# Shaping an antibody against a bacterial EIIA protein

The target is a phosphoenolpyruvate-dependent sugar phosphotransferase system EIIA 2 family protein from Gammaproteobacteria.

Target sequence: MAALPVDRSEVLTYIGNEMLAKGVVHDTWPQALIAREAEFPTGIMLEQHAIAIPHCEAIHAKSSAIYLLRPTNKVHFQQADDDNDVAVSLVIALIVENPQQQLKLLRCLFGKLQQPDIVETLITLPETQLKEYFTKYVLDSDE

Starting antibody Fv, numbered sequentially along each chain: VH: QVQLVQSGAEVKKPGASVKVSCKASGYEFYLQPVHWVRQAPGQGLEWMGYIFFLANRTKYNEKFKGKATMTSDTSASTAYMELSSLRSDDTAVYYCARRGKTKRSLAYWGQGTTVTVSS VL: DIVMTQSPSTLSASVGDRVTITCKASQSISNKLAWYQQKPGKAPKLLISDANKLESGVPSRFSGSGSGTEFTLTISSLQPDDFATYFCQQYYVYPWTFGQGTKLEIK

The two are predicted to dock like this:
Amino acid sequence: MAALPVDRSEVLTYIGNEMLAKGVVHDTWPQALIAREAEFPTGIMLEQHAIAIPHCEAIHAKSSAIYLLRPTNKVHFQQADDDNDVAVSLVIALIVENPQQQLKLLRCLFGKLQQPDIVETLITLPETQLKEYFTKYVLDSDE
Amino acid sequence: QVQLVQSGAEVKKPGASVKVSCKASGYEFYLQPVHWVRQAPGQGLEWMGYIFFLANRTKYNEKFKGKATMTSDTSASTAYMELSSLRSDDTAVYYCARRGKTKRSLAYWGQGTTVTVSS
Amino acid sequence: DIVMTQSPSTLSASVGDRVTITCKASQSISNKLAWYQQKPGKAPKLLISDANKLESGVPSRFSGSGSGTEFTLTISSLQPDDFATYFCQQYYVYPWTFGQGTKLEIK
């Protein structure tokens, strides 16, 4: 087990290795994720916190998955709509099997993440409760 | 492949408003800003601002703040720019544009919408 | 605002000529400069990004150089299709700004 990630490169490498181990991505995915983030940064400043939503082309996916990573110390990502970095409290990696599913997922996800109390809960909730909360209140609620 | 298709030419009188549309196709429409650029007759290009749908964020060139309002309809994959209180010096071609995959330069352009303001 | 100044404003040249167009920024923009080609009635076409990176599908006779405050666009052997107006643009800081343009005319 590698040490916990402390910067963007280490965070993306860690996520790559975790998704390979879970069998949800092809062996090309980890490098594609890093390359995609370098070319199209996904850092987003929300009302009170910053997030990143790293993802890459569907061809690298074997099955759909979402991975949540909460860095111990905030990690700098470049912003999607600006050149300035943001200190990210939550990384949400997306693995989706086709572009239409990706768009629907991003709209759903971002609609919920506009709510500051949801973001605060995702950052502070005990890890053992995180998957259930995310599924229920971010992905599945009032669809 | 990315395509940006804009609404047709408009002729307006001073004081009116106009809303130009820009429909995107062929790719991850919502992951990057849509930029607006104007070109007055015989003149150079001016960056007006952008709208980033995912974060519901706009950034305006201060020169056009109050004149232009950028909005979007994500279900229609369409960005809009409304120009209010039109004057004759608002006569221009208005382009929407988006960056390419690798650089922030504007790789994809709409065909342009000519807005003519005449009294 | 960063002012982008192009020279010359108009350039007359013949097919086969080598031409250069310069673009000067009022402060350093690193390598965050693009070159565009525009023909009458058409949208700008991106030629070069990051000062010297040729866009896909752009003929190799086009090249760019420079960094900081001074940049050049070179067309090594002018073709009939190259008569157009050329713009530089910085995307280093907002607001993004364009040069005033260089019209390349047939001699």
């Amino acid at each position: 087990m590698a040490a916990l990630p402390v910067d963007r490169s280490e965070v993306l490498t860690y996520i790559g290795n975790e998704m390979l181990a879970k069998g949800v991505v092809h062996d090309t995915w980890p490098q594609a994720l890093i390359a995609r983030e370098a070319e199209f940064p996904t850092g987003i400043m929300l009302e009170q916190h910053a997030i990143a939503i790293p993802h890459c082309e569907a061809i690298h996916a074997k099955s759909s998955a979402i991975y949540l990573l909460r860095p111990t110390n905030k990690v700098h990502f470049q912003q999607a709509d600006d050149d300035n970095d943001v200190a990210v409290s939550l990384v949400i990696a997306l693995i989706v099997e086709n572009p239409q599913q990706q768009l629907k997922l991003l709209r759903c996800l971002f609609g919920k993440l506009q709510q500051p109390d949801i973001v605060e809960t995702l950052i502070t909730l005990p890890e053992t409760q995180l998957k259930e909360y995310f599924t229920k209140y971010v992905l599945d609620s009032d669809e | 492949q990315v395509q940006l298709v804009q609404s047709g030419a408009e002729v307006k009188k001073p004081g009116a408003s106009v809303k130009v549309s820009c429909k995107a196709s062929g790719y991850e429409f919502y992951l990057q800003p849509v930029h607006w650029v104007r070109q007055a007759p015989g003149q150079g290009l001016e960056w007006m601002g952008y709208i980033f749908f995912l974060a519901n964020r706009t950034k305006y060139n201060e020169k056009f703040k109050g004149k232009a309002t950028m909005t979007s309809d994500t279900s229609a994959s369409t960005a809009y720019m409304e120009l209010s209180s039109l004057r004759s010096d608002d006569t221009a071609v208005y382009y929407c544009a988006r960056r390419g995959k690798t650089k922030r330069s504007l790789a994809y352009w709409g065909q342009g919408t000519t807005v003519t303001v005449s009294s | 605002d960063i002012v982008m100044t192009q020279s010359p404003s108009t350039l007359s040249a013949s097919v086969g000529d080598r031409v250069t167009i310069t673009c000067k920024a009022s402060q350093s923009i690193s390598n965050k400069l693009a070159w565009y080609q525009q023909k009458p009635g058409k949208a700008p076409k991106l030629l070069i990004s990051d000062a010297n990176k040729l866009e896909s599908g752009v003929p190799s006779r086009f090249s760019g150089s420079g960094s900081g405050t001074e940049f050049t666009l070179t067309i090594s052997s002018l073709q009939p299709d190259d008569f157009a107006t050329y713009f530089c643009q910085q995307y280093y800081v907002y607001p993004w700004t364009f040069g005033q343009g260089t019209k390349l005319e047939i001699k």

Every structure and binding effect described here is computed, and none is measured.

## The charged contacts of the VH loops

Round 1 combines VH E28A, R57S, R99P and K101S. E28, R57 and K101 form salt bridges with target R36, D81 and E57 respectively, while R99 hydrogen-bonds to the backbone of target E39. Predicted binding is reduced, so the starting antibody remains the working design. No reliable pose emerges to show which loss matters.

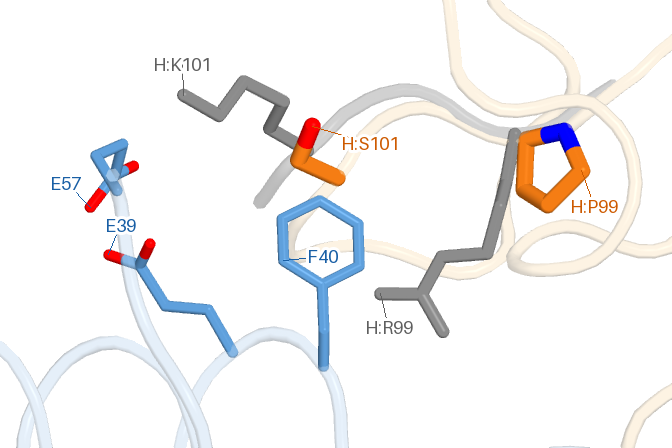
VH K101S and R99P overlaid on the earlier pose near target E39, F40 and E57, with old side chains gray, new ones orange and target residues blue. In every panel, a dashed line is a polar contact in that particular model; the text follows the consensus of the predictions, so the two can differ.

Round 2 tries VH E28N, G100L, K101H and R104Y. G100 grazes target F40, and the other three pair with target R36, E57 and D83. The set is predicted to impair binding and is dropped. Its placement is uncertain, though lost charge pairing is a plausible cause.

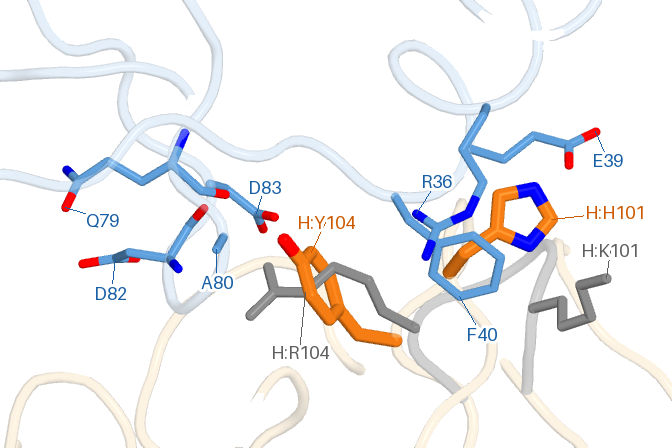
VH K101H and R104Y overlaid on the earlier pose near target E39, F40, D82 and D83.

Round 3 makes VH K101S alone, replacing the lysine that rests on target F40 and pairs with target E57. Predicted binding is greatly improved, and this becomes the working design. The serine only brushes target E39 and F40, but the antibody shifts: VH Y27 settles against target H55, V96 and L106, while VH Y30 and L31 give up contacts in that area. The smaller side chain may allow a fit worth more than the salt bridge.

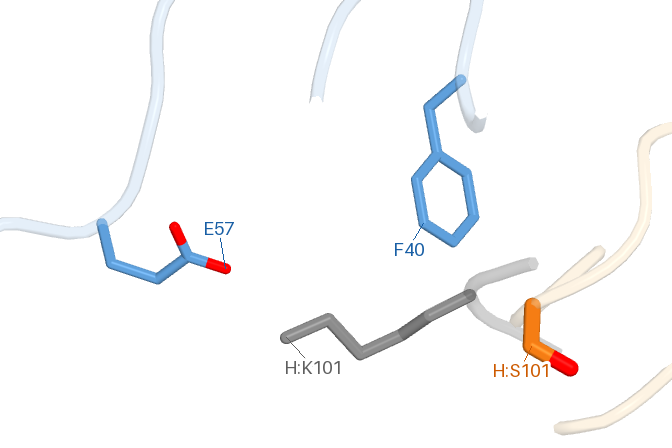
VH K101S beside target F40 and E57.

## CDR-H2 and the target strand

Round 4 brings VH A55Y, R57T and K103M together with VL K53T. In VH, A55 skims target I44, M45 and L46, R57 bonds to the target's M45 backbone and D81, and K103 lies against target P41. VL K53 has no lasting contact. Predicted binding is sharply reduced, with no dependable structure to apportion the blame.

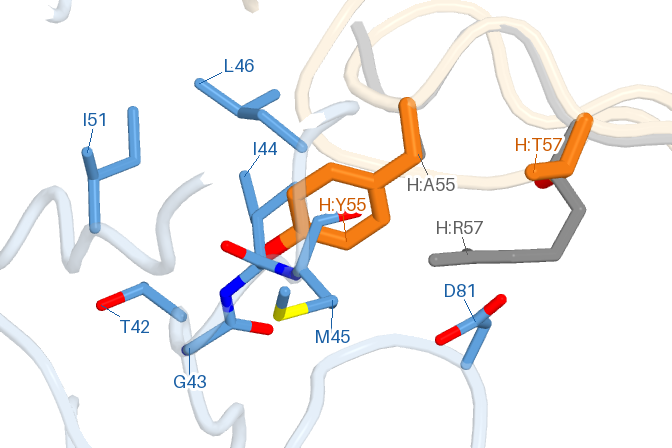
VH A55Y and R57T overlaid on the earlier pose near target I44, M45, L46 and D81.

Round 5 changes only that arginine, the partner of target M45 and D81, with VH R57S. This is predicted to impair binding severely. The pose is unresolved, but serine probably lacks the reach and charge to engage a backbone carbonyl and a carboxylate together.

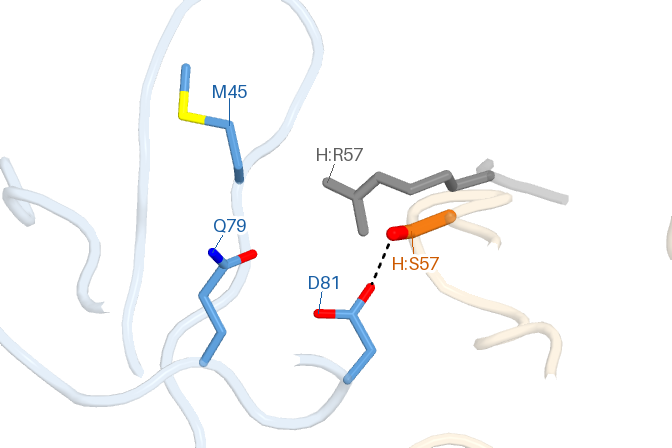
VH R57S beside target M45, Q79 and D81.

## The nonpolar patch around target F110

Round 6 tests VH G26Y, Y27I, L54R and K103Q. G26 grazes target L103, Y27 covers target H55, V96, P99, L106 and F110, L54 meets target I44 and F110, and K103 touches target P41. Predicted binding is much reduced, and no clear pose results. Losing a broad ring or putting charge on a greasy surface could each contribute.

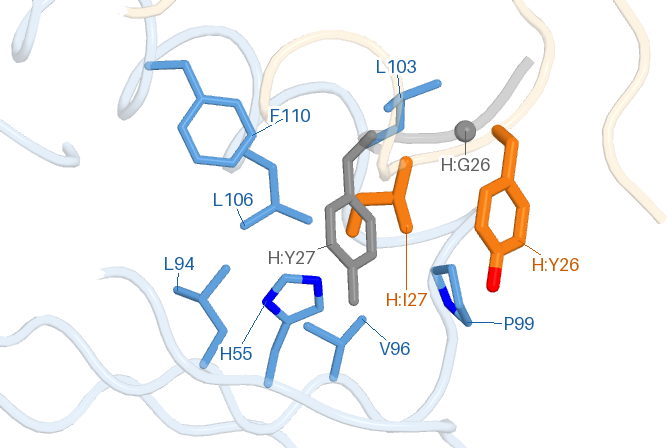
VH Y27I and G26Y overlaid on the earlier pose near target H55, V96, L103, L106 and F110.

## The acidic loop and its neighbors

Round 7 pairs VH T102H and K103R with VL Y92N and Y94R. VH T102 brushes target F40 and VH K103 rests on target P41. VL Y92 has no stable partner, and VL Y94 just reaches target D81. Predicted binding is improved, and all four mutations join the working design. VL R94 now forms a salt bridge with target D82, while the other three make little or no contact. That charge pair is the likeliest explanation, although it is never tested alone.

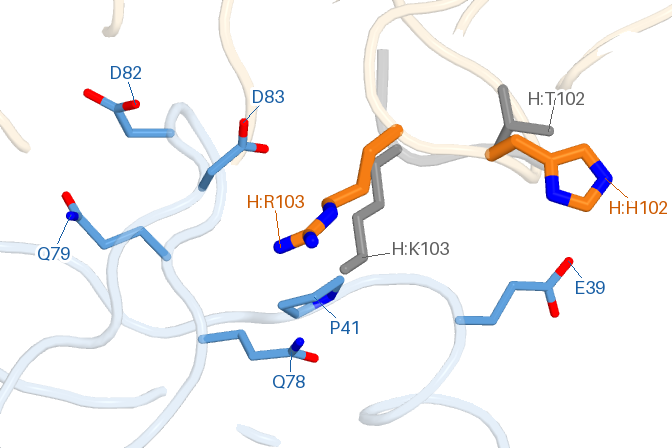
VH K103R and T102H near target E39, P41, Q78 and D83.

Round 8 introduces VH F52W, L54W, R99L and R103N. F52 sits against target I44, A80 and D81, L54 against target I44 and F110, and R99 against target E39 and F40. R103 skims target Q78 and D83. The result is a large reduction in predicted binding. Both tryptophans find packing partners, but L99 loses the arginine's contacts, and a shifted pose draws VH Y27 off target H55, V96 and P99. Added bulk or the missing hydrogen bond to target E39 may be responsible.

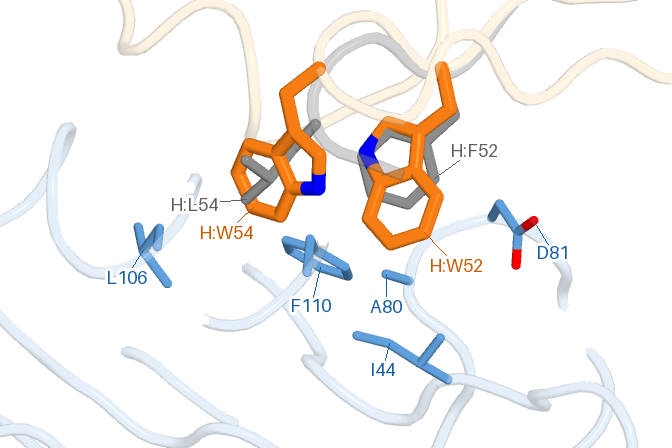
VH L54W and F52W near target I44, A80, D81, L106 and F110, with the old binder overlaid on the new pose.

Round 9 makes VH Q32E, R57N, G100Y and R104S. Q32 lightly touches target R36 and F40, G100 also grazes F40, and the arginines pair with target D81 and D83. Predicted binding is strongly reduced. In the shifted pose, VH Y100 leans on target F40 and VH R99 takes over target D83, but N57 hardly reaches the target and S104 loses touch. The damage at VH 57 echoes round 5.

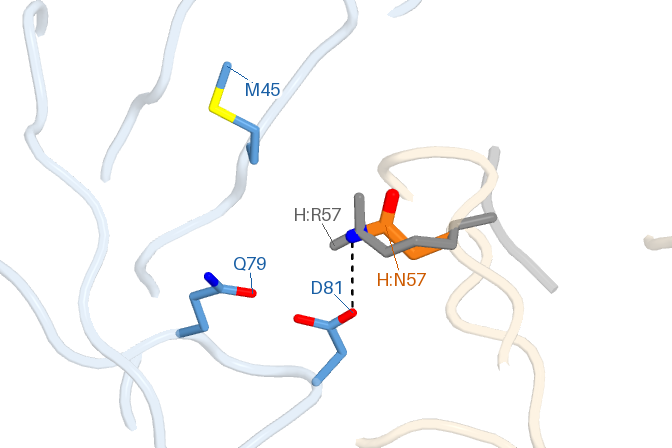
VH R57N beside target M45, Q79 and D81.

## CDR-H1 and CDR-H3 around target F40 and H55

Round 10 isolates VH E28A. In the working design, this glutamate pairs with target R36 and both hydrogen-bonds to and lies against target H55. The mutation is predicted to impair binding greatly. Alanine keeps neither partner, and neighboring VH Y27 loses packing too, suggesting that the glutamate helps position the whole loop.

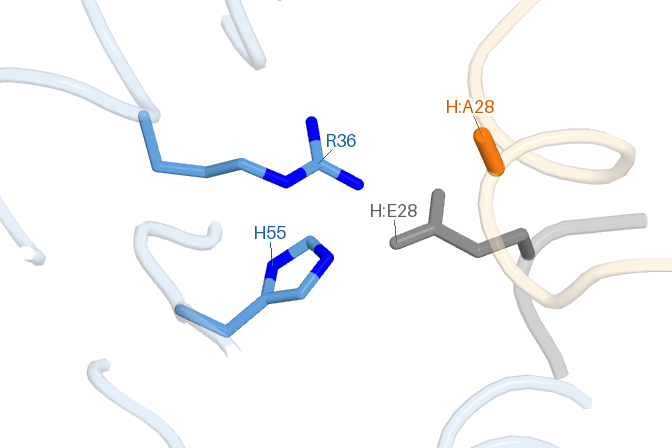
VH E28A beside target R36 and H55.

Round 11 combines VH Q32Y, R99A, S101K and R104Q. The first three positions all border target F40, with R99 also bonding to the target's E39 backbone, and R104 pairs with target D83. Predicted binding is markedly reduced. Y32 meets target F40, K101 meets target E39 and Q104 bonds along the acidic loop, but A99 contacts nothing consistently and VH Y27 loses packing. Restoring the lysine may undo the benefit of round 3.

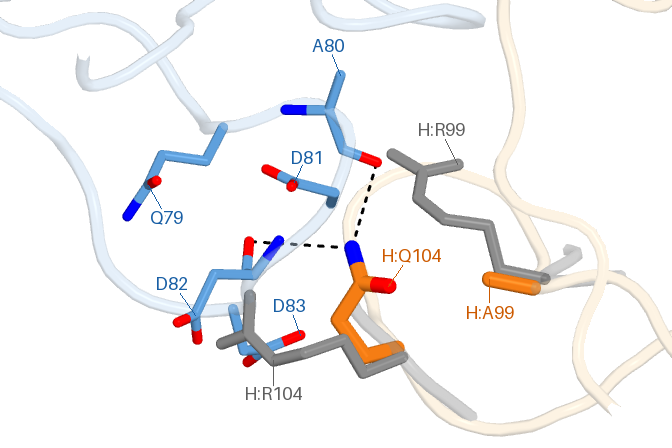
VH R104Q and R99A near target Q79 through D83, with the old binder overlaid on the new pose.

Round 12 tries VH E28P, Y30F, F53Y and R99K. E28 holds target R36 and H55, Y30 contacts target R107 and F110, the F53 backbone bonds to target Q114, and R99 engages target E39 and F40. Together they are predicted to impair binding heavily. F30 packs against target L103 and F110, and Y53 keeps its backbone bond, but P28 disengages and K99 makes only glancing contact. Given round 10, losing the glutamate could be enough.

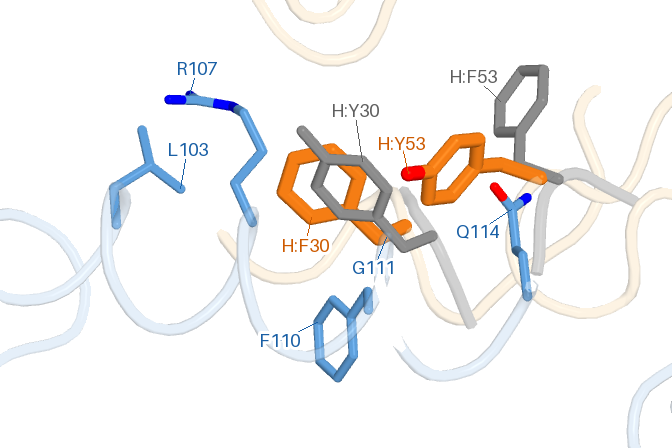
VH Y30F and F53Y near target L103, R107, F110 and Q114.

Round 13 tests VH L31M, R57T, R99P and R104K. L31 rests on target F110, while the arginines hold target M45 and D81, E39 and F40, and D83 respectively. Predicted binding is greatly reduced. Without a trustworthy pose the cause is unclear, although removing VH R57 is an obvious suspect.

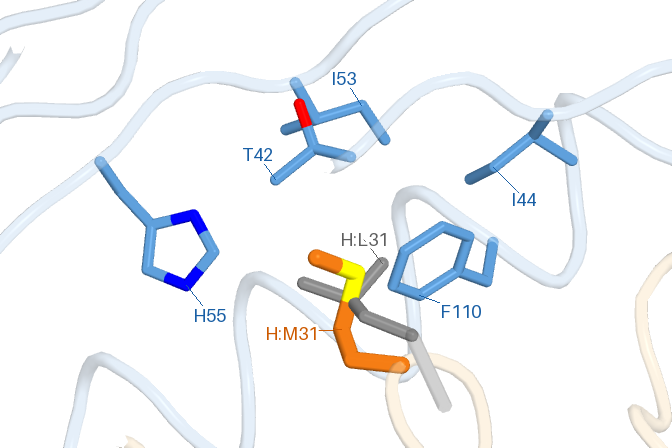
VH L31M near target T42, I44, I53, H55 and F110.

Round 14 combines VH L31M, Q32V and A55L with VL R94K. VH L31 lies on target F110, Q32 grazes target R36 and F40, and A55 skims target I44 to L46. VL R94 pairs with target D82. The set is predicted to improve binding, and all four enter the working design.

The pose shifts, with VH M31 nestling among target T42, I53 and H55, V32 against target F40, and L55 against target F110 and Q114. VL K94 pairs with target D82 and D83. VH E28 and Y30 gain hydrogen bonds to target Q102, while VH Y27 leaves target H55, V96 and P99. Firmer nonpolar packing probably helps, but no single mutation can take the credit.

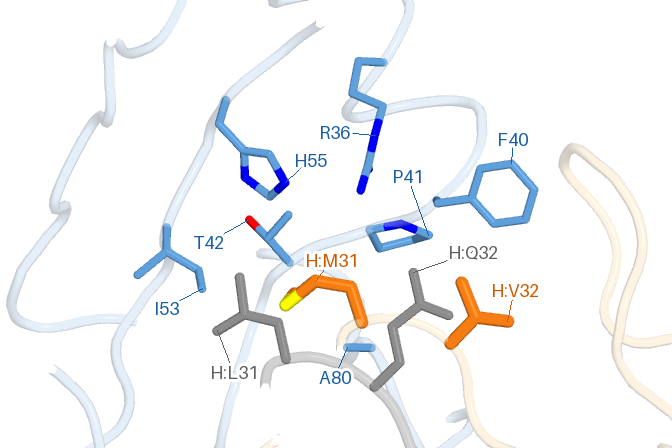
VH L31M and Q32V near target R36, F40, T42, I53 and H55.

## The contacts around target A80 and D81

Round 15 makes VH E28D, P33R, Y50H and L54V. E28 engages target R36, H55 and Q102, P33 sits on target A80 and D81, Y50 bonds to the target's D81 backbone, and L54 touches target F110. Predicted binding is steeply reduced. R33 gains a salt bridge with target D83 and V54 retains its packing, but D28 loses target R36 and H50 loses the backbone bond. Aspartate may be too short to serve all of glutamate's partners.

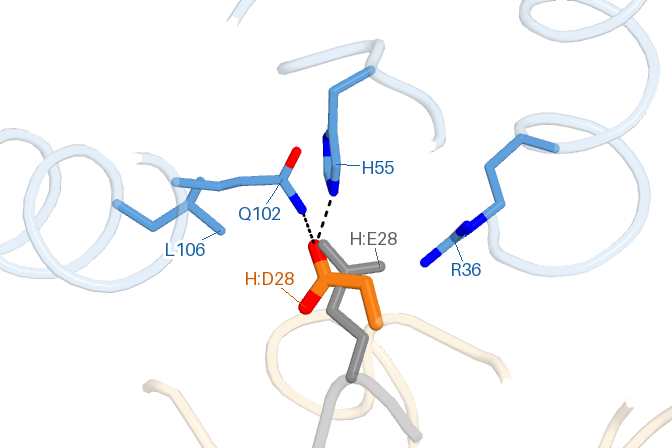
VH E28D near target R36, H55, Q102 and L106.

Round 16 exchanges one ring for another with VH F52H, where phenylalanine lies against target I44, A80 and D81. This alone is predicted to impair binding severely. Histidine keeps the latter two partners but loses I44, and CDR-H1 contacts loosen as well. A smaller, more polar ring seems poorly suited to spanning the strand and the loop.

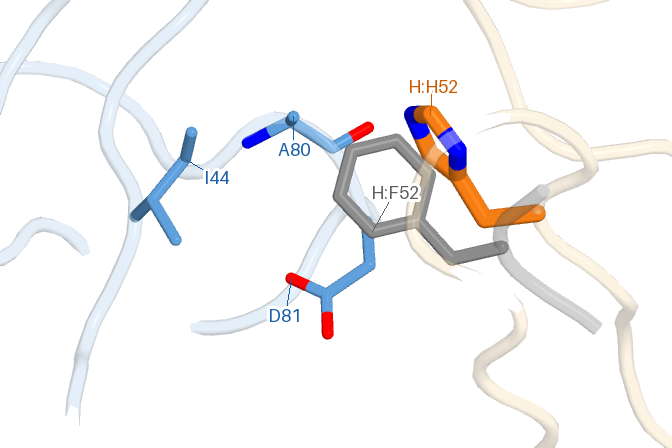
VH F52H beside target I44, A80 and D81.

## CDR-H3 along target E39 and F40

Round 17 introduces VH E28S, R99G, G100Q and S101P. E28 holds target R36, H55 and Q102, R99 and S101 hydrogen-bond to target E39, and G100 brushes target F40. Predicted binding is much reduced. S28 and P101 both rest on target F40, while G99 and Q100 find no steady partner. The new packing apparently cannot replace the lost polar bonds.

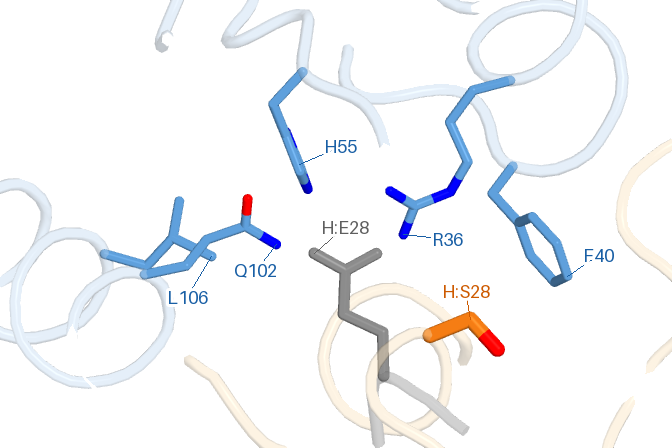
VH E28S near target R36, F40, H55 and Q102.

## The whole interface

The best design comes from round 14, with predicted binding greatly improved over the start. It carries VH L31M, Q32V, A55L, S at 101 from K101S, T102H and K103R, plus VL Y92N and Y94K.

Final sequences: VH: QVQLVQSGAEVKKPGASVKVSCKASGYEFYMVPVHWVRQAPGQGLEWMGYIFFLLNRTKYNEKFKGKATMTSDTSASTAYMELSSLRSDDTAVYYCARRGSHRRSLAYWGQGTTVTVSS VL: DIVMTQSPSTLSASVGDRVTITCKASQSISNKLAWYQQKPGKAPKLLISDANKLESGVPSRFSGSGSGTEFTLTISSLQPDDFATYFCQQYNVKPWTFGQGTKLEIK

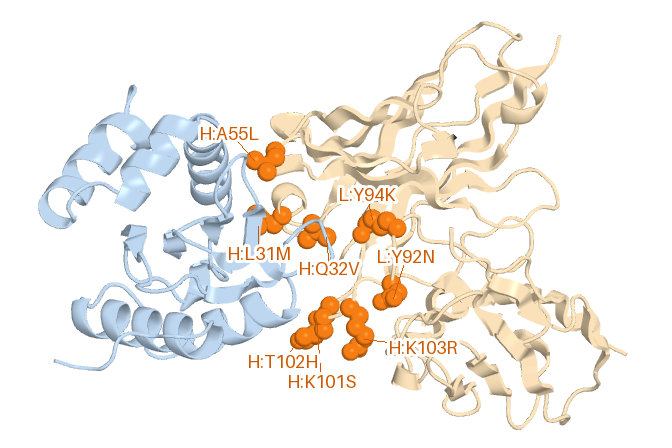
The final complex, with the target pale blue, the binder pale orange and side chains that differ from the start as orange spheres.

The predictions favor three residues most clearly, each backed by a single mutation: glutamate at VH 28 for target R36 and H55, arginine at VH 57 for target M45 and D81, and phenylalanine at VH 52 across target I44, A80 and D81. They also strongly prefer serine to lysine at VH 101.

Evidence from grouped mutations is less certain. It favors positive charge at VH 104 and VL 94 facing target D82 and D83, and backbone hydrogen bonds from VH R99 to target E39 and from VH Y50 to target D81. Medium-sized nonpolar side chains suit VH 31, 32, 54 and 55, covering target I53, F40 and F110.

For predicted binding, avoid shortening the charged anchors, putting a small polar ring at VH 52 or restoring lysine at VH 101. Judge each contact by what it does to the whole pose, since the largest predicted gain here comes from a mutation that gives up a salt bridge.